# Nanobody Design Against a Streptomyces Winged Helix-Turn-Helix Regulator

The target, a winged helix-turn-helix transcriptional regulator from an unclassified Streptomyces: MMRSRARDLNVCGVTAAIVVIDGKWKTALLWLLESGPHRPAELRRKLPGLSEKVLTQALREMETDGLVHREVHDVLPLKTVYSLTDFGRDLAEALAPLSDWGHRRLEKLAETETRAGAETEIETEAARSAS

The starting nanobody, numbered sequentially along its chain: EVQLVESGGGLVQPGGSLRLSCAASGRTFFISGYGWFRQAPGKGRELVASIRIVGDKTYYPDSVEGRFTISRDNAKRMVYLQMNSLRAEDTAVYYCAAGFLFGGTPIYDYWGQGTQVTVSS

The two are predicted to dock like this:
């Protein structure tokens, strides 16, 4: 099924917002582009496991939804750069209260689980990857 | 966009203490954690402390555990690194970093310009 559902006008506003960030990668791409324009190779380097095909499709969908702008610099060497549109930045702003709610949910989950040193392994792996 | 500004670096004698500060400003709502990194001359950048905003969970590598403490003041949007029992090997430029979690992995996308710490007699 094509992702044409993102352009359906017969939905409530919450549904219209959620469909444009649905999927594994679009929230992470939104956050990375908040820091500034990126080339596709930079995005892939920062998101391990993201294939070129999946990235291209995700960015195309975000462009179709008006969230990102693609600029091609045809001065040698050729470079494609993605950035957030004003509309994309508006969406990022609109997610702030939802992020706050999400953090409160994570605090509740942490209160009900056993806390152990196993989480240190996750931070250690991330520290090696950050270099 | 998030901006990070470090302060508190300087010259200190071995065994001394120093407290670094990092002021965070801008659109920080999606930040899930902060880290302190250091880079000695001729070496790569290494993490020396991190803190998640959920639960203020901290991590330290063996080289600094027990000597360095990361903390936050959310109201002031400040992150701190308390460095005690300093050694010559701690001499480096120290960077504050901020980022988000993806699949349980912190991705540090915002960096300060760094503050120099020199430990010398």
């Amino acid at each position: 099924m094509m992702r044409s559902r993102a352009r359906d006008l017969n939905v409530c506003g919450v549904t219209a917002a959620i469909v444009v960030i649905d999927g594994k990668w679009k929230t992470a791409l939104l956050w990375l582009l908040e820091s500034g324009p990126h080339r596709p190779a930079e995005l892939r380097r920062k998101l391990p496991g993201l294939s070129e095909k999946v990235l291209t499709q995700a960015l195309r969908e975000m462009e179709t939804d008006g969230l990102v702008h693609r600029e091609v610099h045809d001065v040698l060497p050729l470079k494609t750069v993605y950035s957030l549109t004003d509309f994309g930045r508006d969406l990022a702003e609109a997610l702030a209260p939802l992020s706050d709610w999400g953090h409160r949910r994570l605090e509740k989950l942490a209160e009900t689980e056993t806390r152990a040193g196993a989480e240190t392994e996750i931070e250690t792996e991330a520290a090696r990857s950050a270099s | 966009e998030v901006q990070l500004v470090e302060s508190g670096g300087g010259l200190v004698q071995p065994g001394g203490s120093l407290r670094l500060s990092c002021a965070a400003s801008g659109r920080t709502f999606f930040i899930s954690g902060y880290g302190w990194f250091r880079q000695a001359p001729g070496k790569g950048r290494e993490l020396v402390a991190s803190i998640r905003i959920v639960g203020d969970k901290t991590y330290y590598p063996d080289s600094v555990e027990g000597r360095f403490t990361i903390s936050r003041d959310n109201a002031k949007r400040m992150v701190y690194l308390q460095m005690n029992s300093l050694r010559a090997e701690d001499t480096a430029v120290y960077y504050c970093a901020a980022g988000f979690l993806f699949g349980g992995t912190p991705i540090y996308d915002y960096w300060g310009q760094g503050t120099q710490v020199t430990v010398s007699s």

All structures and binding effects described here are computed estimates that have not been tested experimentally.

## CDR2, CDR3 and their surroundings

Q: Trial 1 changes binder valine 54 to glycine and tyrosine 110 to lysine. What happens?

A: The pair is predicted to be neutral, and the starting design remains the parent sequence. Val54 in CDR2 rests against target His103, Leu106 and Glu107, which glycine only grazes. In CDR3, Lys110 still hydrogen-bonds to target Ser35 and adds packing and a hydrogen bond with target Trp31. The pose shifts, and gains may offset losses.

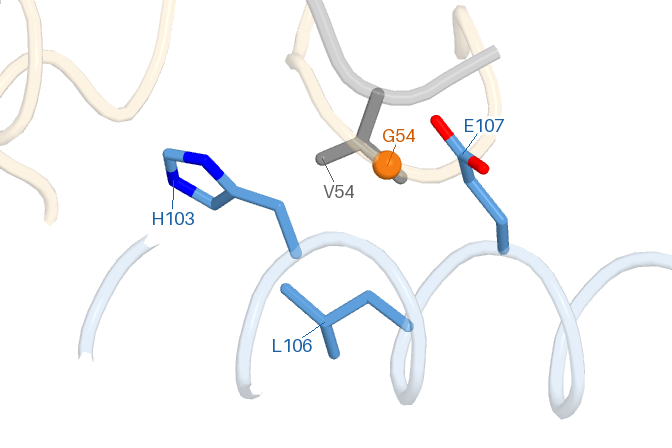
Valine 54 to glycine near target His103, Leu106 and Glu107, with the old side chain gray, the new one orange and target residues blue. Here and below, any dashes link polar atoms that lie close in one sampled model; some don't hold up in repeat predictions, and the text doesn't count them.

Q: What about valine 54 to tyrosine with glycine 104 to alanine in trial 2?

A: The calculation disfavors the pair, which is dropped. No reliable pose emerges. Tyrosine might crowd the helical patch that valine occupies, but Ala104 in CDR3 could also be responsible.

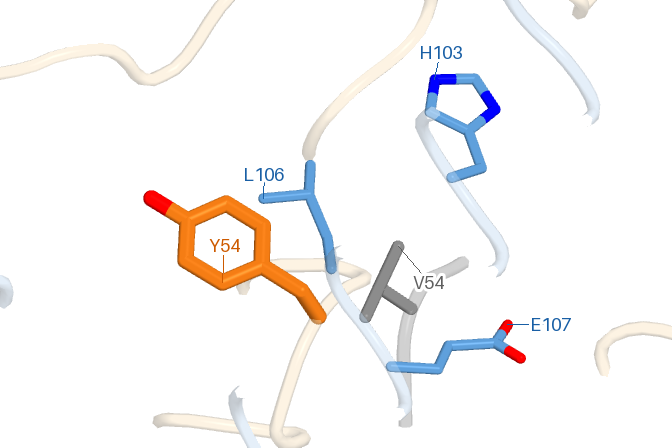
Valine 54 to tyrosine, with target His103, Leu106 and Glu107.

Q: How does proline 106 to glycine fare in trial 3?

A: It is predicted to be severely damaging, so proline stays. Pro106 lies against Ala126 in the target's tail, while the variant cannot be placed with confidence. Glycine's backbone freedom may leave CDR3 too flexible.

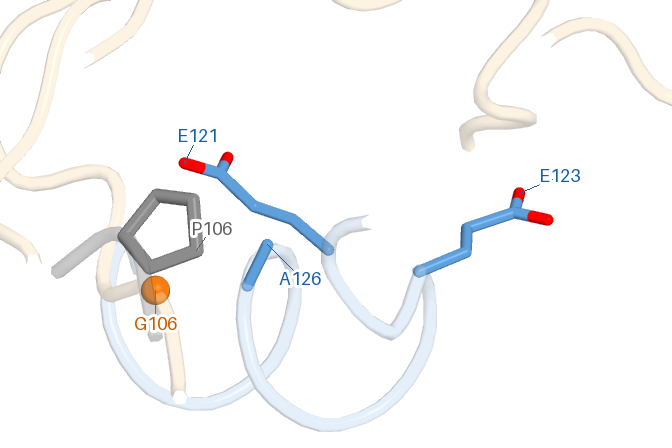
Proline 106 to glycine, with target Glu121, Glu123 and Ala126.

Q: Trial 4 tries phenylalanine 30 to tyrosine in CDR1. What is the effect?

A: Binding is predicted to weaken, and the parent sequence stands. Phe30 contacts target Trp31 and Glu34; the variant's pose is uncertain. The added hydroxyl may be hard to accommodate in a largely nonpolar setting.

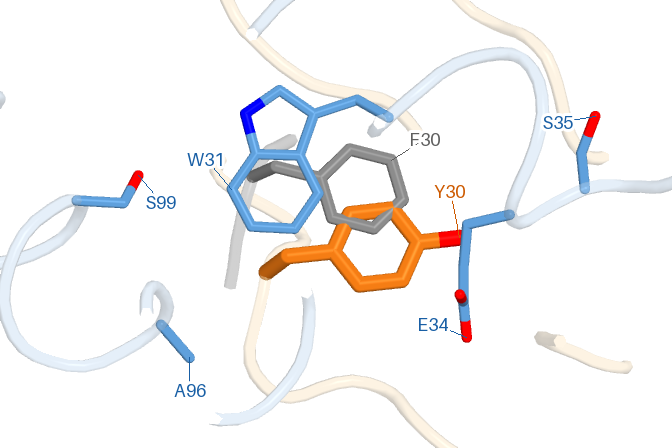
Phenylalanine 30 to tyrosine, with target Trp31, Glu34, Ser35, Ala96 and Ser99.

Q: Trial 5 combines glycine 104 to serine, proline 106 to alanine and aspartate 109 to methionine. How do they fare?

A: They are predicted to be tolerated, but are not adopted. Asp109 hydrogen-bonds to target Ser35 and forms a salt bridge with target Lys46. Methionine instead packs against target Trp31, Leu32 and Ser35, perhaps an even trade. Ser104 and Ala106 make little contact.

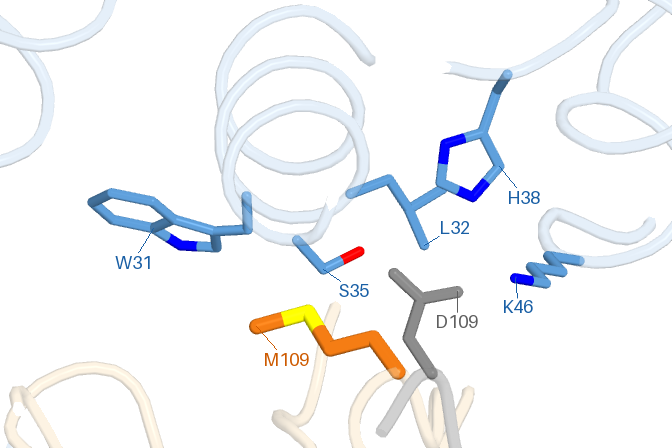
Aspartate 109 to methionine, with target Trp31, Leu32, Ser35, His38 and Lys46.

## CDR1 and the target's helices

Q: What follows from phenylalanine 29 to serine, phenylalanine 30 to tryptophan and proline 106 to alanine in trial 6?

A: The combination is predicted to strengthen binding and becomes the parent sequence. In a shifted pose, Trp30 reaches target Leu30, Trp31, Ala92 and Leu95 and hydrogen-bonds to the Ala92 backbone. Ser29 gives up phenylalanine's packing with target Trp31 and Ala92 but gains a hydrogen bond to target Asp100. Ala106 has no lasting contact. A smaller residue 29 may make room for the larger ring, though this trial cannot apportion credit.

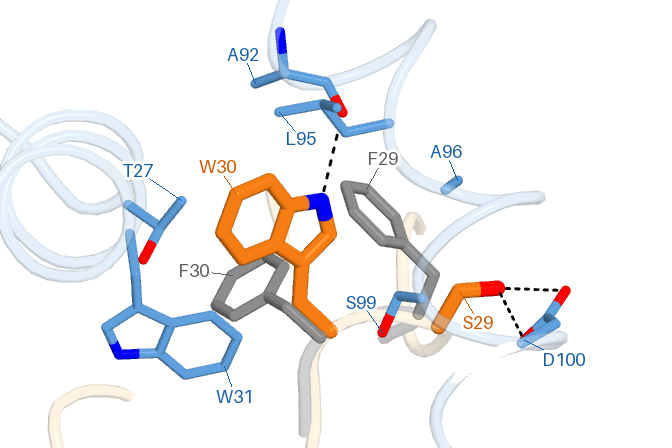
Phenylalanine 30 to tryptophan and phenylalanine 29 to serine, with target Thr27, Trp31, Ala92, Leu95, Ala96, Ser99 and Asp100.

Q: Trial 7 returns serine 29 to phenylalanine. What results?

A: The reversal is predicted to be deleterious, and serine stays. The ring touches target Ala92, Glu93 and Ala96, but the hydrogen bond to target Asp100 disappears. The pose shifts and binder Arg27 loses contact with target Ala92. In this setting, serine seems the better fit.

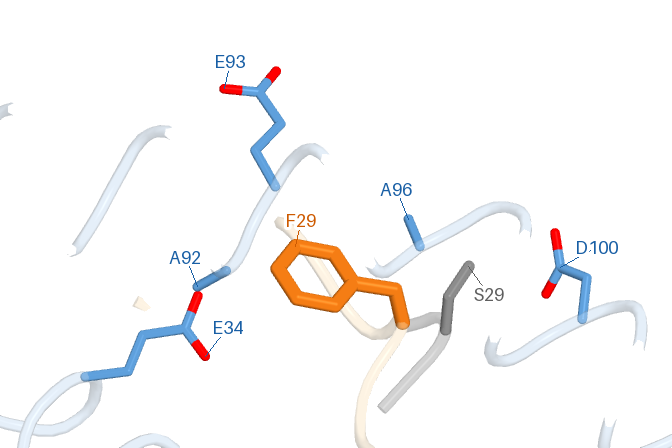
Serine 29 to phenylalanine, with target Glu34, Ala92, Glu93, Ala96 and Asp100.

Q: How do serine 29 to isoleucine and phenylalanine 102 to leucine perform in trial 8?

A: The calculation strongly disfavors them, and both are discarded. The variant has no dependable pose. Isoleucine lacks serine's hydroxyl, while leucine replaces a broad CDR3 ring lying against target Lys24, Trp25, Ala28 and Leu47. Either could matter.

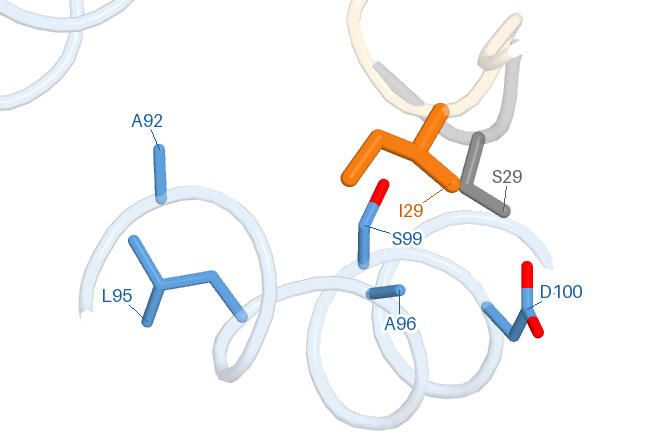
Serine 29 to isoleucine, with target Ala92, Leu95, Ala96, Ser99 and Asp100.

Q: And serine 29 to threonine with glycine 104 to serine in trial 9?

A: This pair is predicted to weaken binding and is set aside. Despite its hydroxyl, Thr29 only packs against target Asp100, losing the hydrogen bond. Its extra methyl may alter the geometry. Ser104 has no steady contact but could affect loop shape.

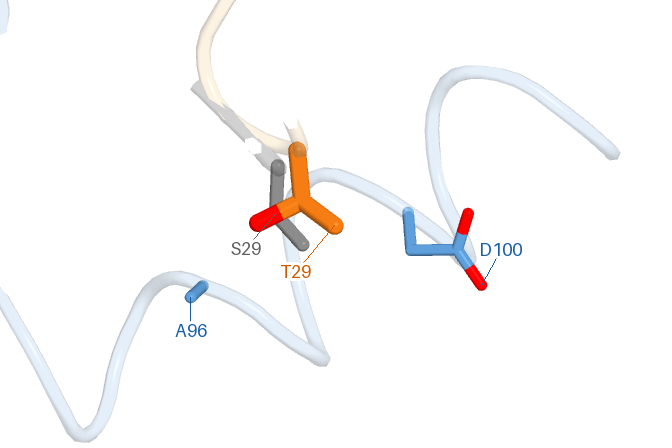
Serine 29 to threonine, with target Ala96 and Asp100.

Q: Trial 10 changes arginine 27 to isoleucine. What does that do?

A: The substitution is predicted to be highly deleterious, so arginine remains. Arg27 in CDR1 forms a salt bridge with target Glu34 and lies along target Ala92 and Glu93. With isoleucine, no trustworthy pose is found. This acidic patch probably needs a long, positive side chain.

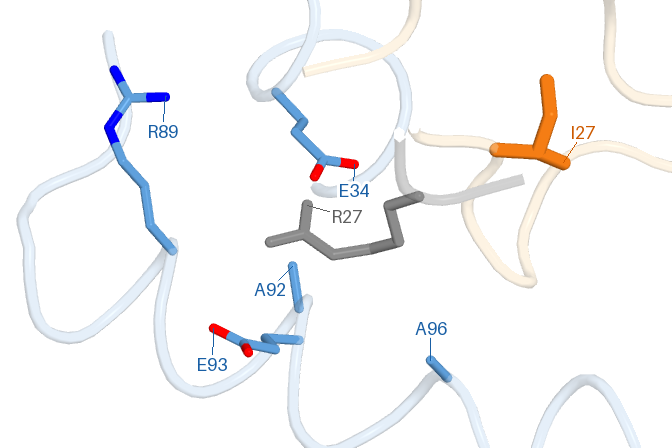
Arginine 27 to isoleucine, with the variant overlaid on the earlier pose beside target Glu34, Arg89, Ala92, Glu93 and Ala96.

Q: What happens when trial 11 returns alanine 106 to proline?

A: It is predicted to be neutral, and alanine is retained. Neither residue holds a steady target contact here. This suggests that the gain in trial 6 comes from CDR1, and that glycine's problem concerns the loop more than a lost contact.

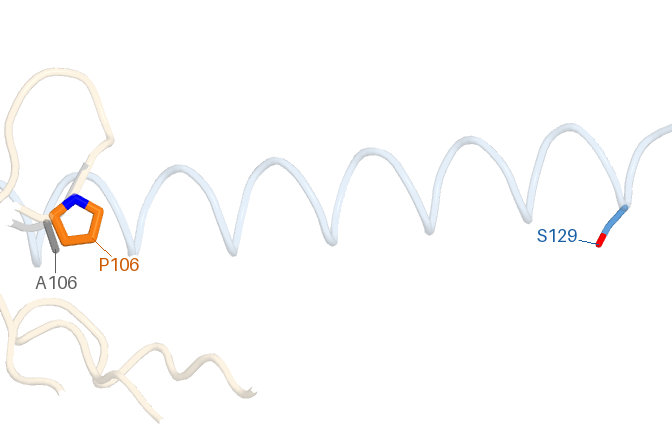
Alanine 106 to proline, with target Ser129.

## Around target His103 and Trp31

Q: Trial 12 tests serine 32 to aspartate. How does it fare?

A: The calculation favors it, and it joins the parent sequence. Ser32 in CDR1 scarcely reaches target His103, whereas Asp32 hydrogen-bonds to it. The longer side chain and its carboxylate plausibly supply the partner that the histidine lacks.

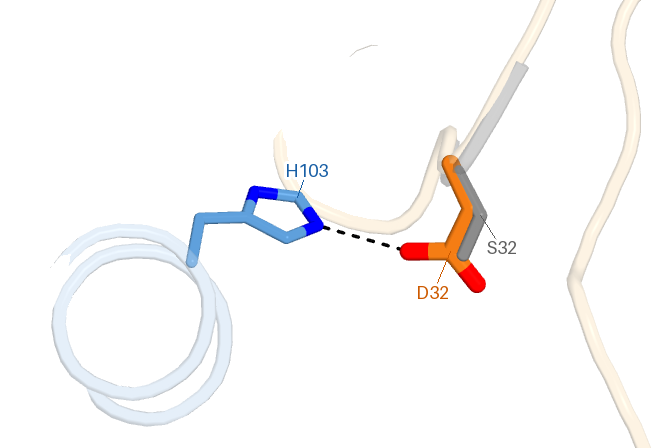
Serine 32 to aspartate, with target His103.

Q: What comes of serine 29 to glycine, glycine 104 to alanine and tyrosine 110 to aspartate in trial 13?

A: The set is predicted to be damaging and is not kept. Gly29 retains a backbone hydrogen bond to target Ser99 but loses target Ala96 and Asp100. Asp110 touches target Trp31 but, unlike tyrosine, not Ser35. Ala104 makes no stable contact. No single cause can be isolated.

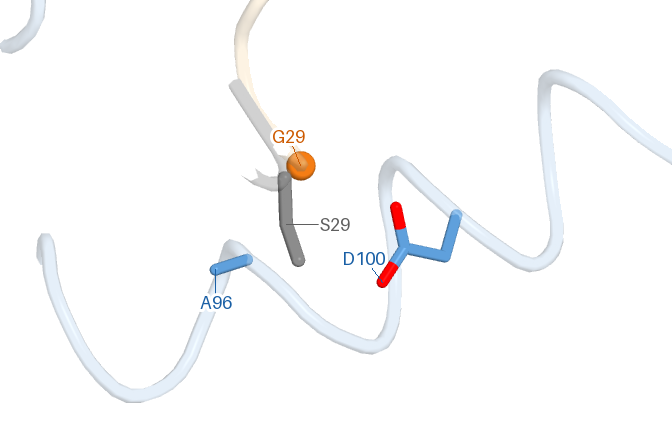
Serine 29 to glycine, with target Ala96 and Asp100.

Q: Trial 14 pairs aspartate 32 to glutamate with phenylalanine 102 to methionine. What is the outcome?

A: Binding is predicted to weaken sharply, leaving the parent sequence unchanged. Glu32 preserves the hydrogen bond to target His103. Met102 keeps target Lys24 and Trp25 but loses Ala28 and Leu47. As in trial 8, removing the ring is a likely cause, though it is never tested alone.

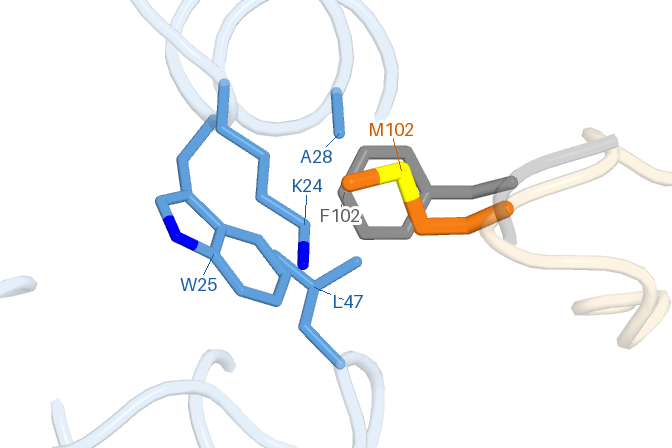
Phenylalanine 102 to methionine, with target Lys24, Trp25, Ala28 and Leu47.

Q: How do serine 29 to phenylalanine and isoleucine 31 to leucine do in trial 15?

A: Together they are predicted to be advantageous, giving a new parent sequence. Leu31 packs against target Trp31, which isoleucine only brushes. Phe29 leaves serine's site near target Ala96, Ser99 and Asp100 for target Trp31, Glu34 and Ala92. Binder Asp109 also gains a hydrogen bond to target His38. The contrast with trial 7 suggests that Phe29's value depends on its neighbors, now including Leu31 and Asp32.

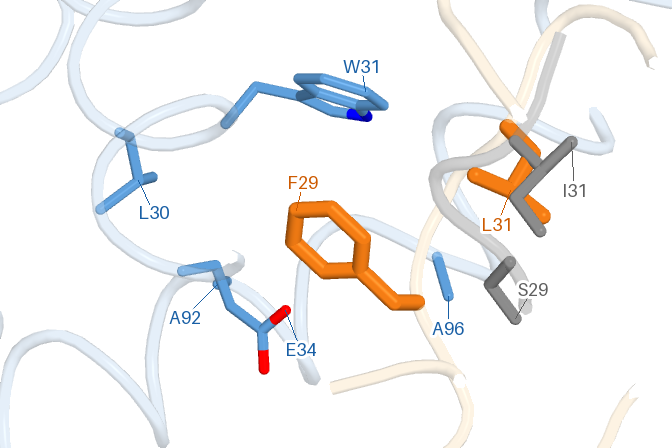
Serine 29 to phenylalanine and isoleucine 31 to leucine, with the old binder overlaid on the new pose beside target Leu30, Trp31, Glu34, Ala92 and Ala96.

Q: Trial 16 makes leucine 31 to valine and tyrosine 110 to leucine. What follows?

A: The pair is predicted to be beneficial and is carried forward. Direct contacts do not explain this: both new residues merely skim target Trp31, and tyrosine's hydrogen bonds to target Glu34 and Ser35 vanish. Smaller side chains may let others settle, since binder Phe100 gains packing with target Leu32, and binder Arg27 and Asp109 gain hydrogen bonds to target Arg89 and Ser35, respectively.

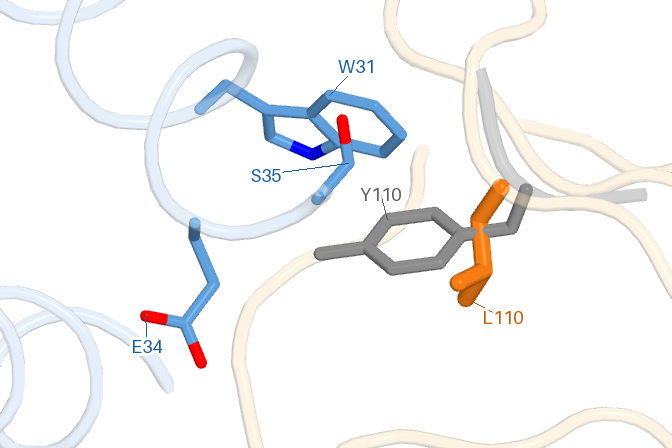
Tyrosine 110 to leucine, with target Trp31, Glu34 and Ser35.

Q: What does tryptophan 30 to phenylalanine do in trial 17?

A: It is predicted to be tolerated without benefit, so tryptophan stays. Phenylalanine keeps the contacts with target Thr27, Leu30, Trp31, Ala92 and Leu95, losing only Ser99. Either ring appears to fill this pocket adequately.

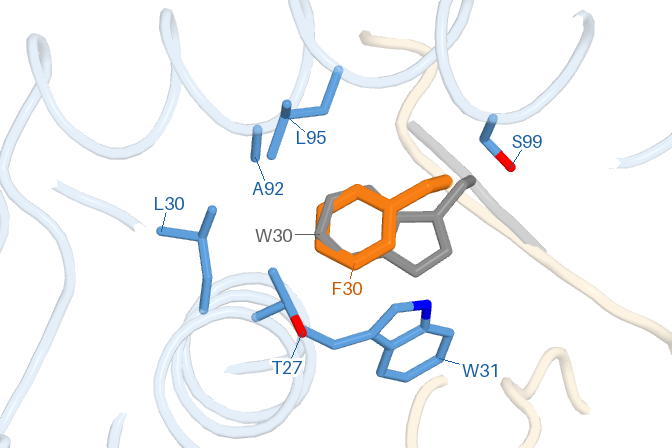
Tryptophan 30 to phenylalanine, with target Thr27, Leu30, Trp31, Ala92, Leu95 and Ser99.

## The whole interface

The best design comes from trial 16 and is predicted to bind far more strongly than the start, with a confidently modeled interface. It carries Trp30, Val31, Asp32, Ala106 and Leu110, with Phe29 restored.

Its sequence: EVQLVESGGGLVQPGGSLRLSCAASGRTFWVDGYGWFRQAPGKGRELVASIRIVGDKTYYPDSVEGRFTISRDNAKRMVYLQMNSLRAEDTAVYYCAAGFLFGGTAIYDLWGQGTQVTVSS

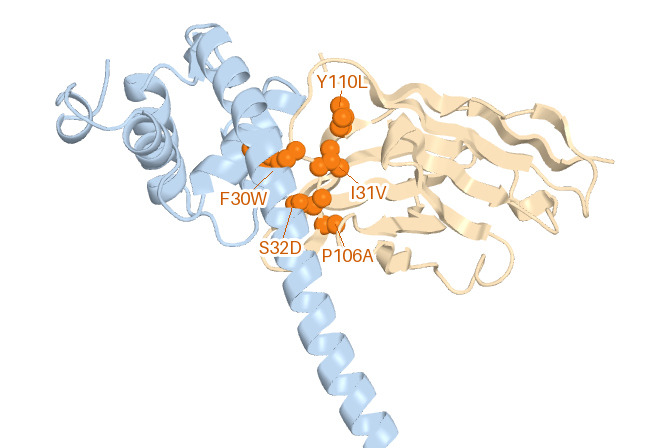
The final complex, with the target pale blue, the binder pale orange and side chains that differ from the start as orange spheres.

The predictions favor aromatic packing around target Trp31. Binder position 30 suits tryptophan or phenylalanine, Phe100 covers target Ala28, Trp31 and Leu32, and Phe102 lies against target Trp25 and its neighbors. Position 29 depends on context, taking serine when facing target Asp100 or phenylalanine when facing target Trp31. Modest nonpolar residues work together at binder positions 31 and 110.

Around this core, the calculations favor Arg27, whose final salt bridges are with target Asp90 and Glu93, and Asp32 beside target His103. Binder Asp109 links target Ser35, His38 and Lys46, and Val54 rests near target Leu106, though both can be replaced in some combinations.

The clearest predicted liabilities are isoleucine at 27, glycine at 106 and, less severely, tyrosine at 30. Nonaromatic residues at 102 and tyrosine at 54 also look risky, although each is tested only alongside another substitution.